Target, an acylphosphatase from the PVC group of bacteria: MSAETTHLQARFHGRVQGVGFRFYTIQLARGYAVSGFVRNEADGTVWLEAEGEEAEVKRFLGALREGMSAFIRQCDETYGCREPQFSGFNLG

Starting nanobody (VHH), numbered sequentially along its chain: QVKLEESGGGLVQAGRSLRLSCAASEHLSSLSAMGWFRQAPGKERESVAVITLSRGTTSYADSVKGRFTISRDNAKKTLYLQMNSLKPEDTAVYYCAAEGEEEPGSDSWGQGTQVTVSS

Co-folded model of the target and the binder:
Amino acid sequence: MSAETTHLQARFHGRVQGVGFRFYTIQLARGYAVSGFVRNEADGTVWLEAEGEEAEVKRFLGALREGMSAFIRQCDETYGCREPQFSGFNLG
Amino acid sequence: QVKLEESGGGLVQAGRSLRLSCAASEHLSSLSAMGWFRQAPGKERESVAVITLSRGTTSYADSVKGRFTISRDNAKKTLYLQMNSLKPEDTAVYYCAAEGEEEPGSDSWGQGTQVTVSS
């Protein structure tokens, strides 16, 4: 019945690969009630998807942007709603 | 690209302990992050424990928190996973993974080591 959750899609630009971004993201996600994945893209960006309660997902993204702020030049984010599809938070 | 070789897997009774090792071909200081991941039959690979080497912080999946410990020995170029109080649900192939500091997008993975926990 009420099986939908907030779904974040985000792309990080900057010096975001080779700096521990993805491993930091997984580590950070453990402090939040979110599930999803993070991966490096061939174009040098980092792609993130996360799902959970809207406030929690937004807090998670805010914490990630703050913690990696020295490396992030730009973050493109989109929010939606859908049925949960992820278990845990892993490398994509 | 760093080469990673896991060892220490095997068959073990529930409640017992096992320590996995991951030997790296480079000094760990040339890596930005390392971690242990596992994949059980019919399931997706999941992160178990990660360490950000530049920041020195560690974290664990909820299912292993308090039982597993990630650690490193820089002199031996080795990452460890100490697994205590093992349960049948810990049965999986365990992989070591690393991200290099100077080669963005290049992840290295070991071949995997089987851990089987019997009652």

The site comprised a target loop at Gly18 and Val19, the adjoining helix bearing Arg22, Phe23, Ile26 and Gln27, and Leu91 on a strand. The binder's Ala33, Phe37, Val50 and Glu99 gathered around Phe23, while its Glu99 and Asp107 formed salt bridges with Arg22. All structures and effects on binding described here were computed, not measured. Each step was compared with the baseline, the best design up to that point.

Against the starting design, M34G/S59F/E99D was predicted to be worse. In the binder, Met34 had grazed the target's Phe23, Ser59 had rested on Gln27, and Glu99 had packed on Arg22 and Phe23 while pairing with the arginine's charge. Aspartate keeps that charge with less reach, and glycine at 34 may have loosened the fold. The variant could not be placed reliably, however, and no single change could be blamed.

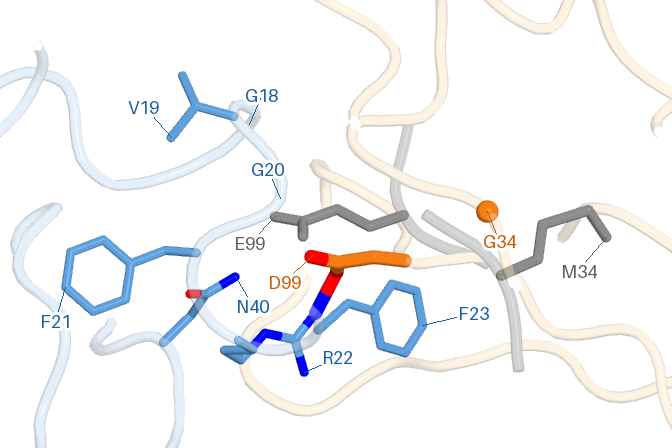
E99D and M34G near the target's Gly18, Arg22 and Phe23, with old side chains gray, new ones orange and target residues blue. Throughout, dashed lines are the polar contacts of just the one model drawn; a bond that most other predictions lack is treated as absent in the text.

Bearing G35K/T57S/T58A, the binder was predicted to bind much less strongly. Its two CDR2 threonines had made no lasting contact, whereas Gly35 in CDR1 lay just within reach of the target's Phe23. A long, charged lysine beside that ring was the natural suspect, though it was not tested alone and no dependable pose emerged.

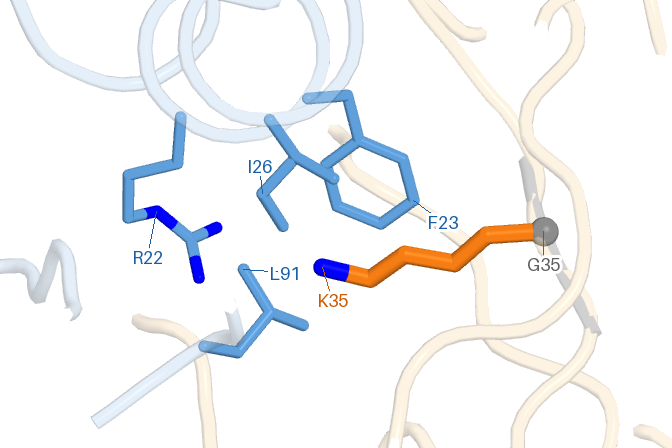
G35K laid onto the earlier pose, near the target's Arg22, Phe23, Ile26 and Leu91.

With V50W/E101V, the binder was expected to bind less tightly. Val50 in CDR2 had packed against the target's Phe23 and Gln27, while Glu101 in CDR3 only brushed Gly18. Tryptophan may have been too large for a space that valine already filled, but the pose was uncertain and the two changes could not be separated.

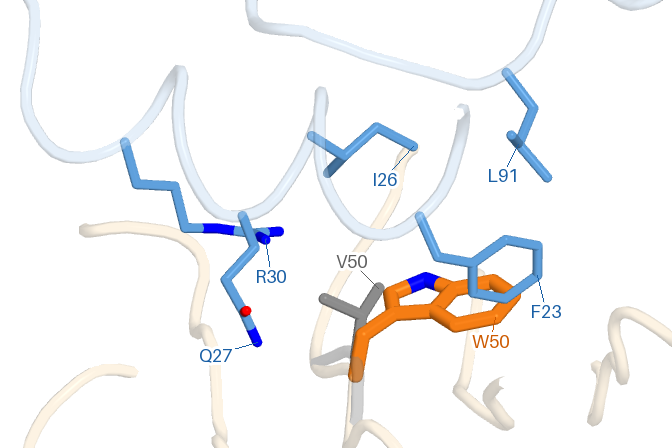
V50W laid onto the earlier pose, near the target's Phe23, Ile26, Gln27 and Arg30.

G35D alone was predicted to be far worse than the baseline. Again the model found no trustworthy pose, but here the loss belonged to one binder position. Aspartate would put both bulk and a charge that is costly to bury next to the target's Phe23, and either could have been responsible.

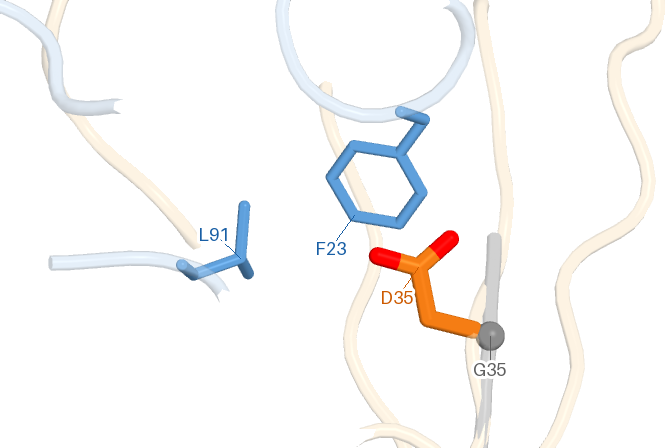
G35D laid onto the earlier pose, beside the target's Phe23 and Leu91.

Bearing T52H/G100L, the binder had about the same predicted strength. Thr52 in CDR2 had only skimmed the target's Gly20; histidine packed on Gly20 and Tyr24 and hydrogen-bonded to the Val19 backbone. Leu100 remained as marginal to Gly18 as glycine had been. Elsewhere, the binder's Arg55 bonded to the target's Gly67 backbone and its Glu102 paired with Arg15. The added contacts brought no net benefit, and the starting design remained the baseline.

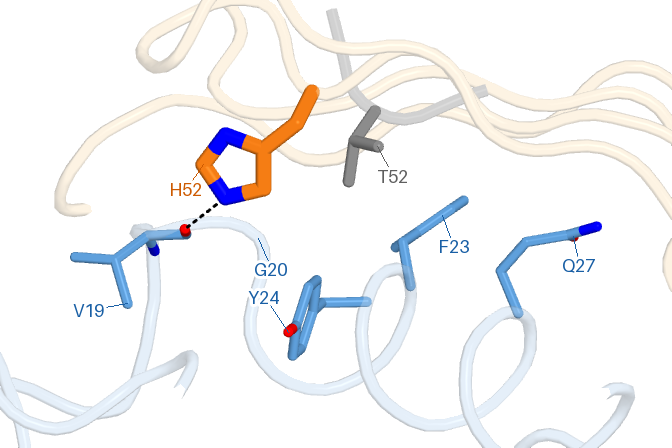
T52H beside the target's Val19, Gly20 and Tyr24.

With S59K/E101R/G105Y, the binder was expected to bind more tightly, and this became the baseline. Lys59 in CDR2 reached beyond the target's Gln27 to Tyr24 and Leu28, probably using the hydrocarbon part of its side chain. In CDR3, where Gly105 had made no stable contact, tyrosine packed on the target's Gln17 and Gly18 and made backbone hydrogen bonds with Arg22 and Asn40. Arg101 still only brushed Gly18, and the binder's Val48 gained a backbone bond to Gln27. The broader coverage from 59 and 105 plausibly helped, though neither was isolated.

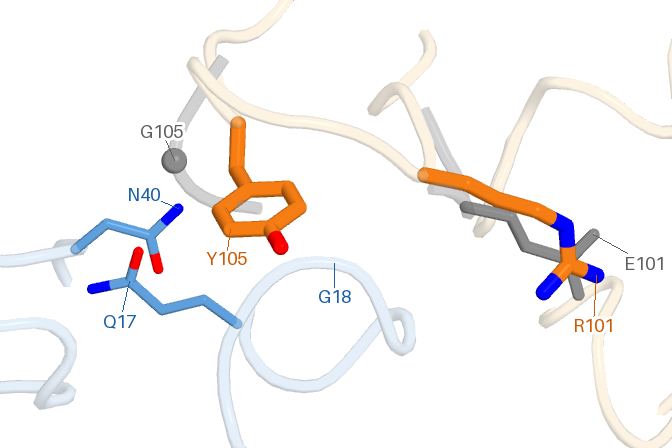
G105Y and E101R near the target's Gln17, Gly18 and Asn40.

A97M was predicted to be worse than this baseline. Both alanine and methionine at this CDR3 position packed on the target's Phe23, so the longer side chain found no new partner. Hydrogen bonds shifted around it: the binder's Ser32 switched from Gly20 to Gly18, Ser47 lost Arg30, and Lys59 replaced Tyr60 in bonding to Gln27. The extra volume appeared to have nudged the binder out of its fit.

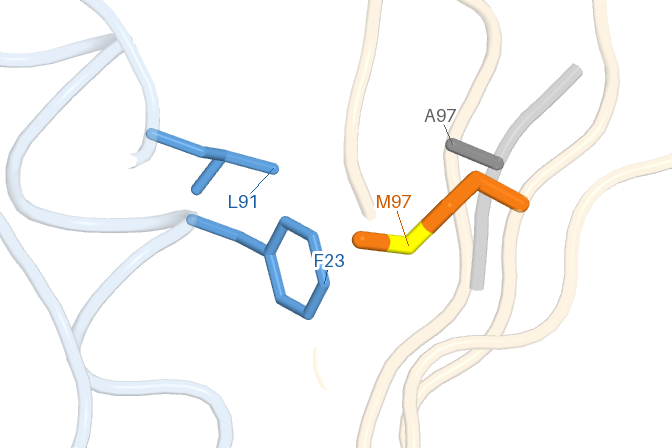
A97M beside the target's Phe23 and Leu91.

Bearing S32G, the binder was predicted to bind more strongly, and the change was kept. Ser32 in CDR1 had packed on the target's Gly18 and Val19 and hydrogen-bonded to the Gly20 backbone; glycine hardly reached any of them. Meanwhile the binder's Thr52 settled on Gly20, Arg55 met Phe71, and Ala49 replaced Tyr60 in a backbone bond to Gln27, although Glu44 lost Ser87. Removing the side chain probably let CDR2 sit better, outweighing the direct contacts given up.

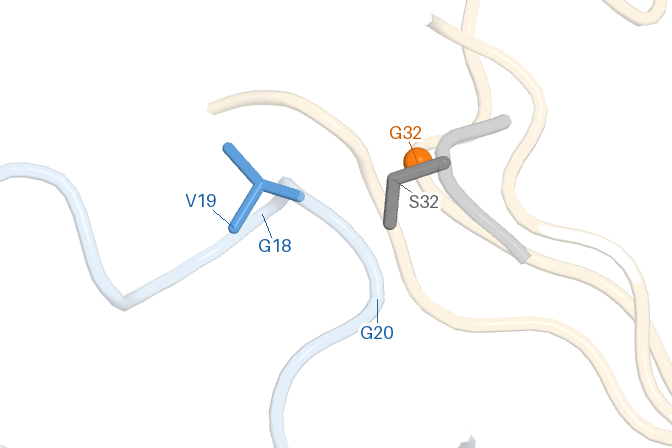
S32G facing the target's Gly18, Val19 and Gly20.

With K59I, the binder was expected to bind more tightly still, giving a new baseline. Isoleucine touched the same target residues as lysine: Tyr24, Gln27 and Leu28. The gain therefore seemed to come from chemistry, since a branched hydrocarbon can cover an aromatic ring and a leucine without burying a charge or immobilizing a long, flexible chain.

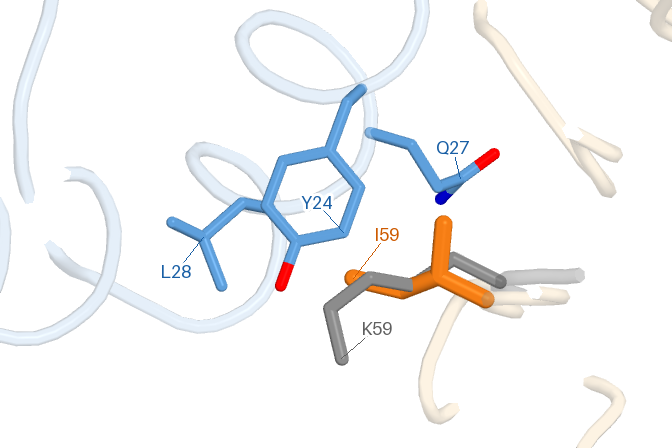
K59I against the target's Tyr24, Gln27 and Leu28.

R55I was predicted to be about equivalent to the baseline and was not retained. Arginine and isoleucine both packed on the target's Phe71, and the binder's neighboring Ser54 gained a hydrogen bond to the Val19 backbone. This CDR2 position apparently needed no positive charge, but gained nothing from being purely nonpolar.

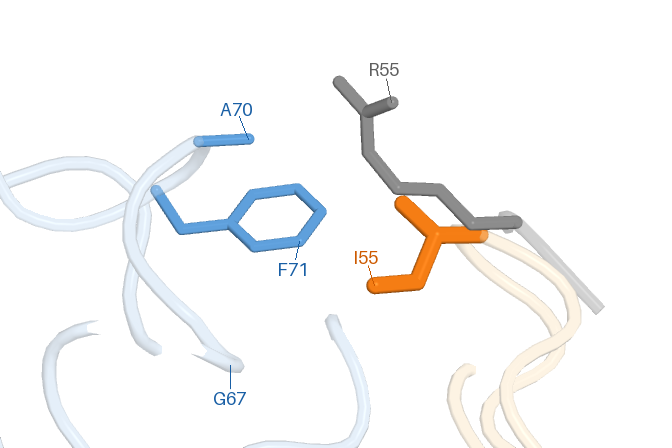
R55I near the target's Gly67, Ala70 and Phe71.

Bearing I59S/Y105D, the binder was predicted to bind far less strongly. Ser59 still touched the target's Tyr24 and Gln27 but fell short of Leu28. Asp105 hydrogen-bonded to Asn40 while giving up tyrosine's packing on Gln17 and Gly18, and the backbone bond to Gln27 passed from the binder's Ala49 to Tyr60. Both changes swapped a large packing surface for a small polar group, a likely cause of the loss, though their shares were unknown.

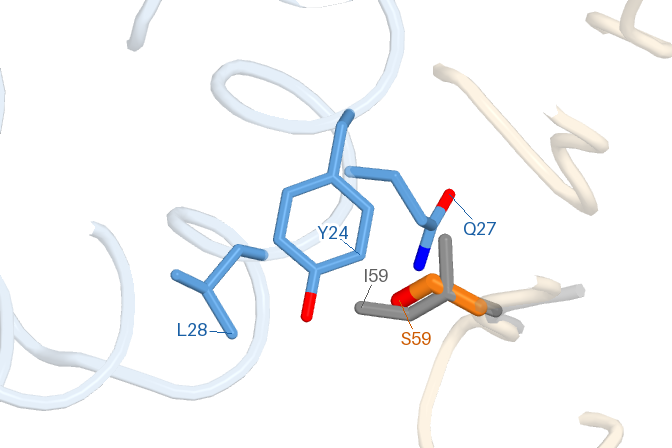
I59S beside the target's Tyr24, Gln27 and Leu28.

With P104W, the binder was expected to bind much less tightly. Pro104 in CDR3 had made no persistent contact, whereas tryptophan packed on the target's Asn40, Glu41 and Ala42. However, the binder's adjacent Tyr105 came off Gln17 and Gly18, and Ala49 again ceded its Gln27 bond to Tyr60. Proline may have held the loop in the shape that positioned the tyrosine, and the new patch did not compensate.

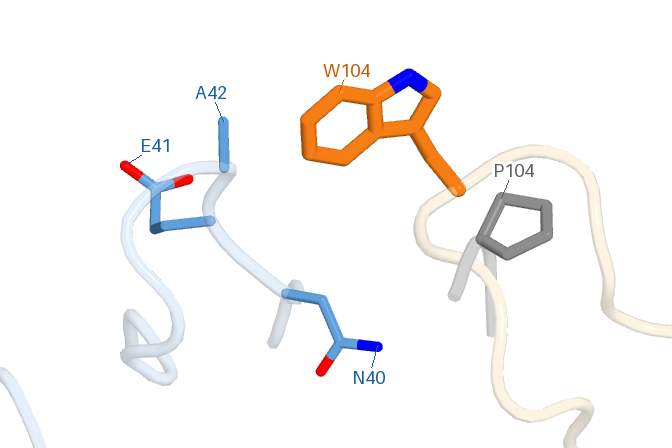
P104W beside the target's Asn40, Glu41 and Ala42, with the old binder laid onto the new pose.

G35V was predicted to be far worse than the baseline. Valine packed on the target's Phe23, which glycine had only grazed, but the binder's Ala33 and Ala97 both lost that ring. Since uncharged valine fared badly, as had aspartate and the lysine-containing variant, bulk was the simplest shared explanation. The missing side chain at 35 seemed to provide the room Phe23 needed.

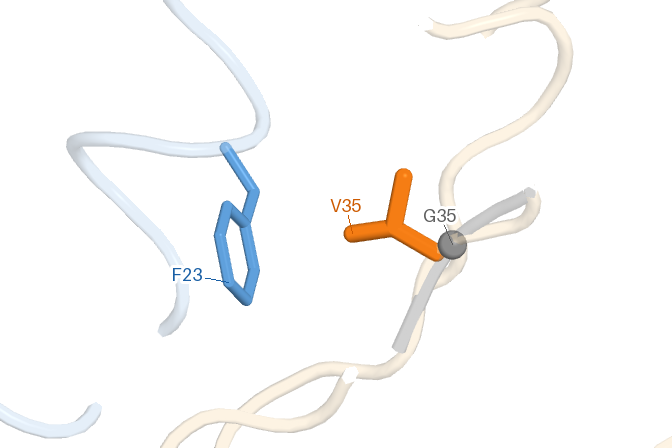
G35V against the target's Phe23.

Bearing L53F/R101N, the binder was predicted to bind more strongly, and both changes entered the baseline. Neither leucine nor phenylalanine at 53 touched the target consistently, and Asn101 merely brushed Gly18, as arginine had. The binder's Ser54, however, gained a hydrogen bond to the Val19 backbone and packing on Val19 and Phe71, while Ile59 lost Leu28. An indirect adjustment of CDR2 was possible, but the contacts of the changed residues did not explain the gain.

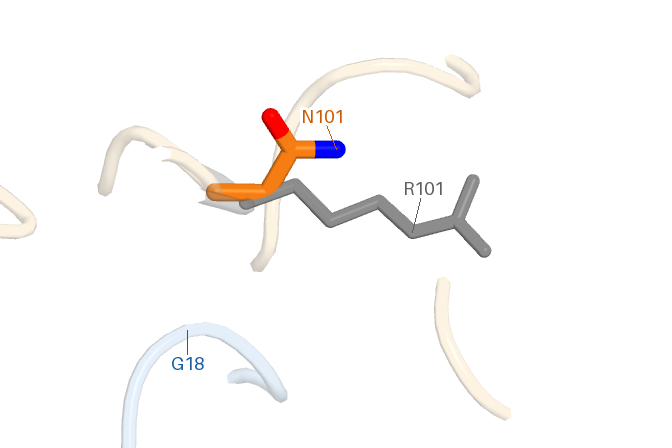
R101N near the target's Gly18.

With G32A/S54T, the binder was expected to bind less tightly. Thr54 preserved serine's hydrogen bond and its packing on the target's Val19 and Phe71. Ala32 restored packing on Gly18 and Val19, while the binder's Glu99 traded packing on Gly18 for a hydrogen bond and Ala49 lost its bond to Gln27. This agreed with the earlier preference for glycine over serine at 32, although threonine's extra methyl could also have contributed.

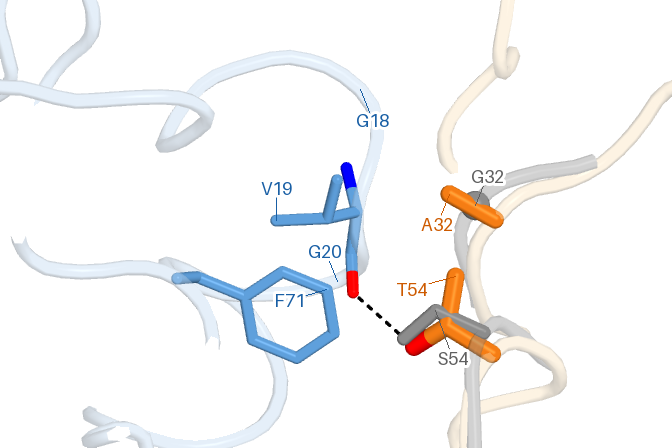
S54T and G32A near the target's Gly18, Val19, Gly20 and Phe71.

G32D/A33G/Y105S was predicted to be far worse than the baseline. Asp32 formed a salt bridge with the target's Arg15 and packed on Val19, while Gly33 exchanged alanine's packing on Phe23 for a backbone bond to Gly18. Ser105 lost tyrosine's hold on Gln17 and Gly18, only skimming Arg22 and Asn40. The binder's Ala49 and Val50 also let go of Gln27. New polar contacts apparently could not replace the lost packing, though no change was isolated.

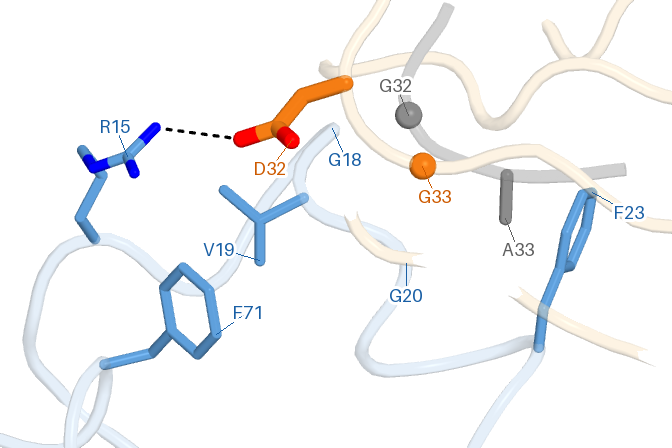
G32D and A33G near the target's Arg15, Gly18, Val19 and Phe23.

The best design carried S32G/L53F/S59I/E101N/G105Y. It was predicted to bind far better than the start, with a confidently modelled interface.

Its sequence: QVKLEESGGGLVQAGRSLRLSCAASEHLSSLGAMGWFRQAPGKERESVAVITFSRGTTIYADSVKGRFTISRDNAKKTLYLQMNSLKPEDTAVYYCAAEGNEEPYSDSWGQGTQVTVSS

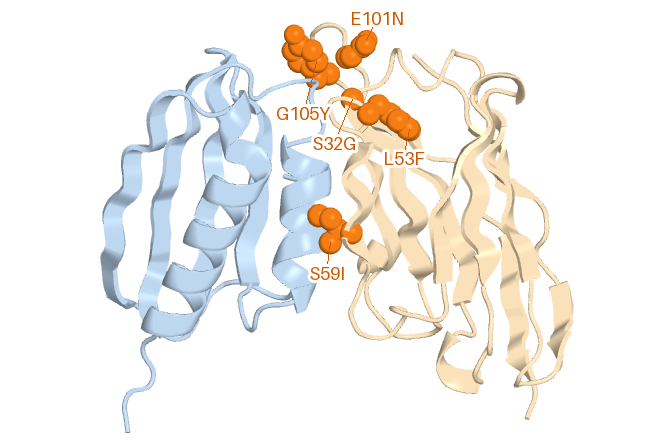
The final complex, with the target pale blue, the binder pale orange and side chains differing from the start shown as orange spheres.

The predictions favored a binder that left room for the target's Phe23, with glycine at 35, alanine at 97, and Ala33, Phe37 and Val50 completing the nonpolar surround. Glycine was also preferred at binder position 32, facing the target's Gly18 to Gly20 loop. Larger side chains were favored farther out: isoleucine at 59 against the target's Tyr24 and Gln27 and, on evidence from combined changes only, tyrosine at 105 over Gln17 and Gly18, with Pro104 kept beside it.

In the final model, the binder's acidic Glu99 and Asp107 paired with the target's Arg22, and Glu46 with Arg30. Its framework residues 47 to 49 hydrogen-bonded to Gln27, and Ser54 to the Val19 backbone, while position 55 accepted either arginine or isoleucine against Phe71. The predictions argued against adding bulk at 32, 35 or 97, making 59 and 105 small and polar together, or gaining a new contact at the cost of the packing already in place.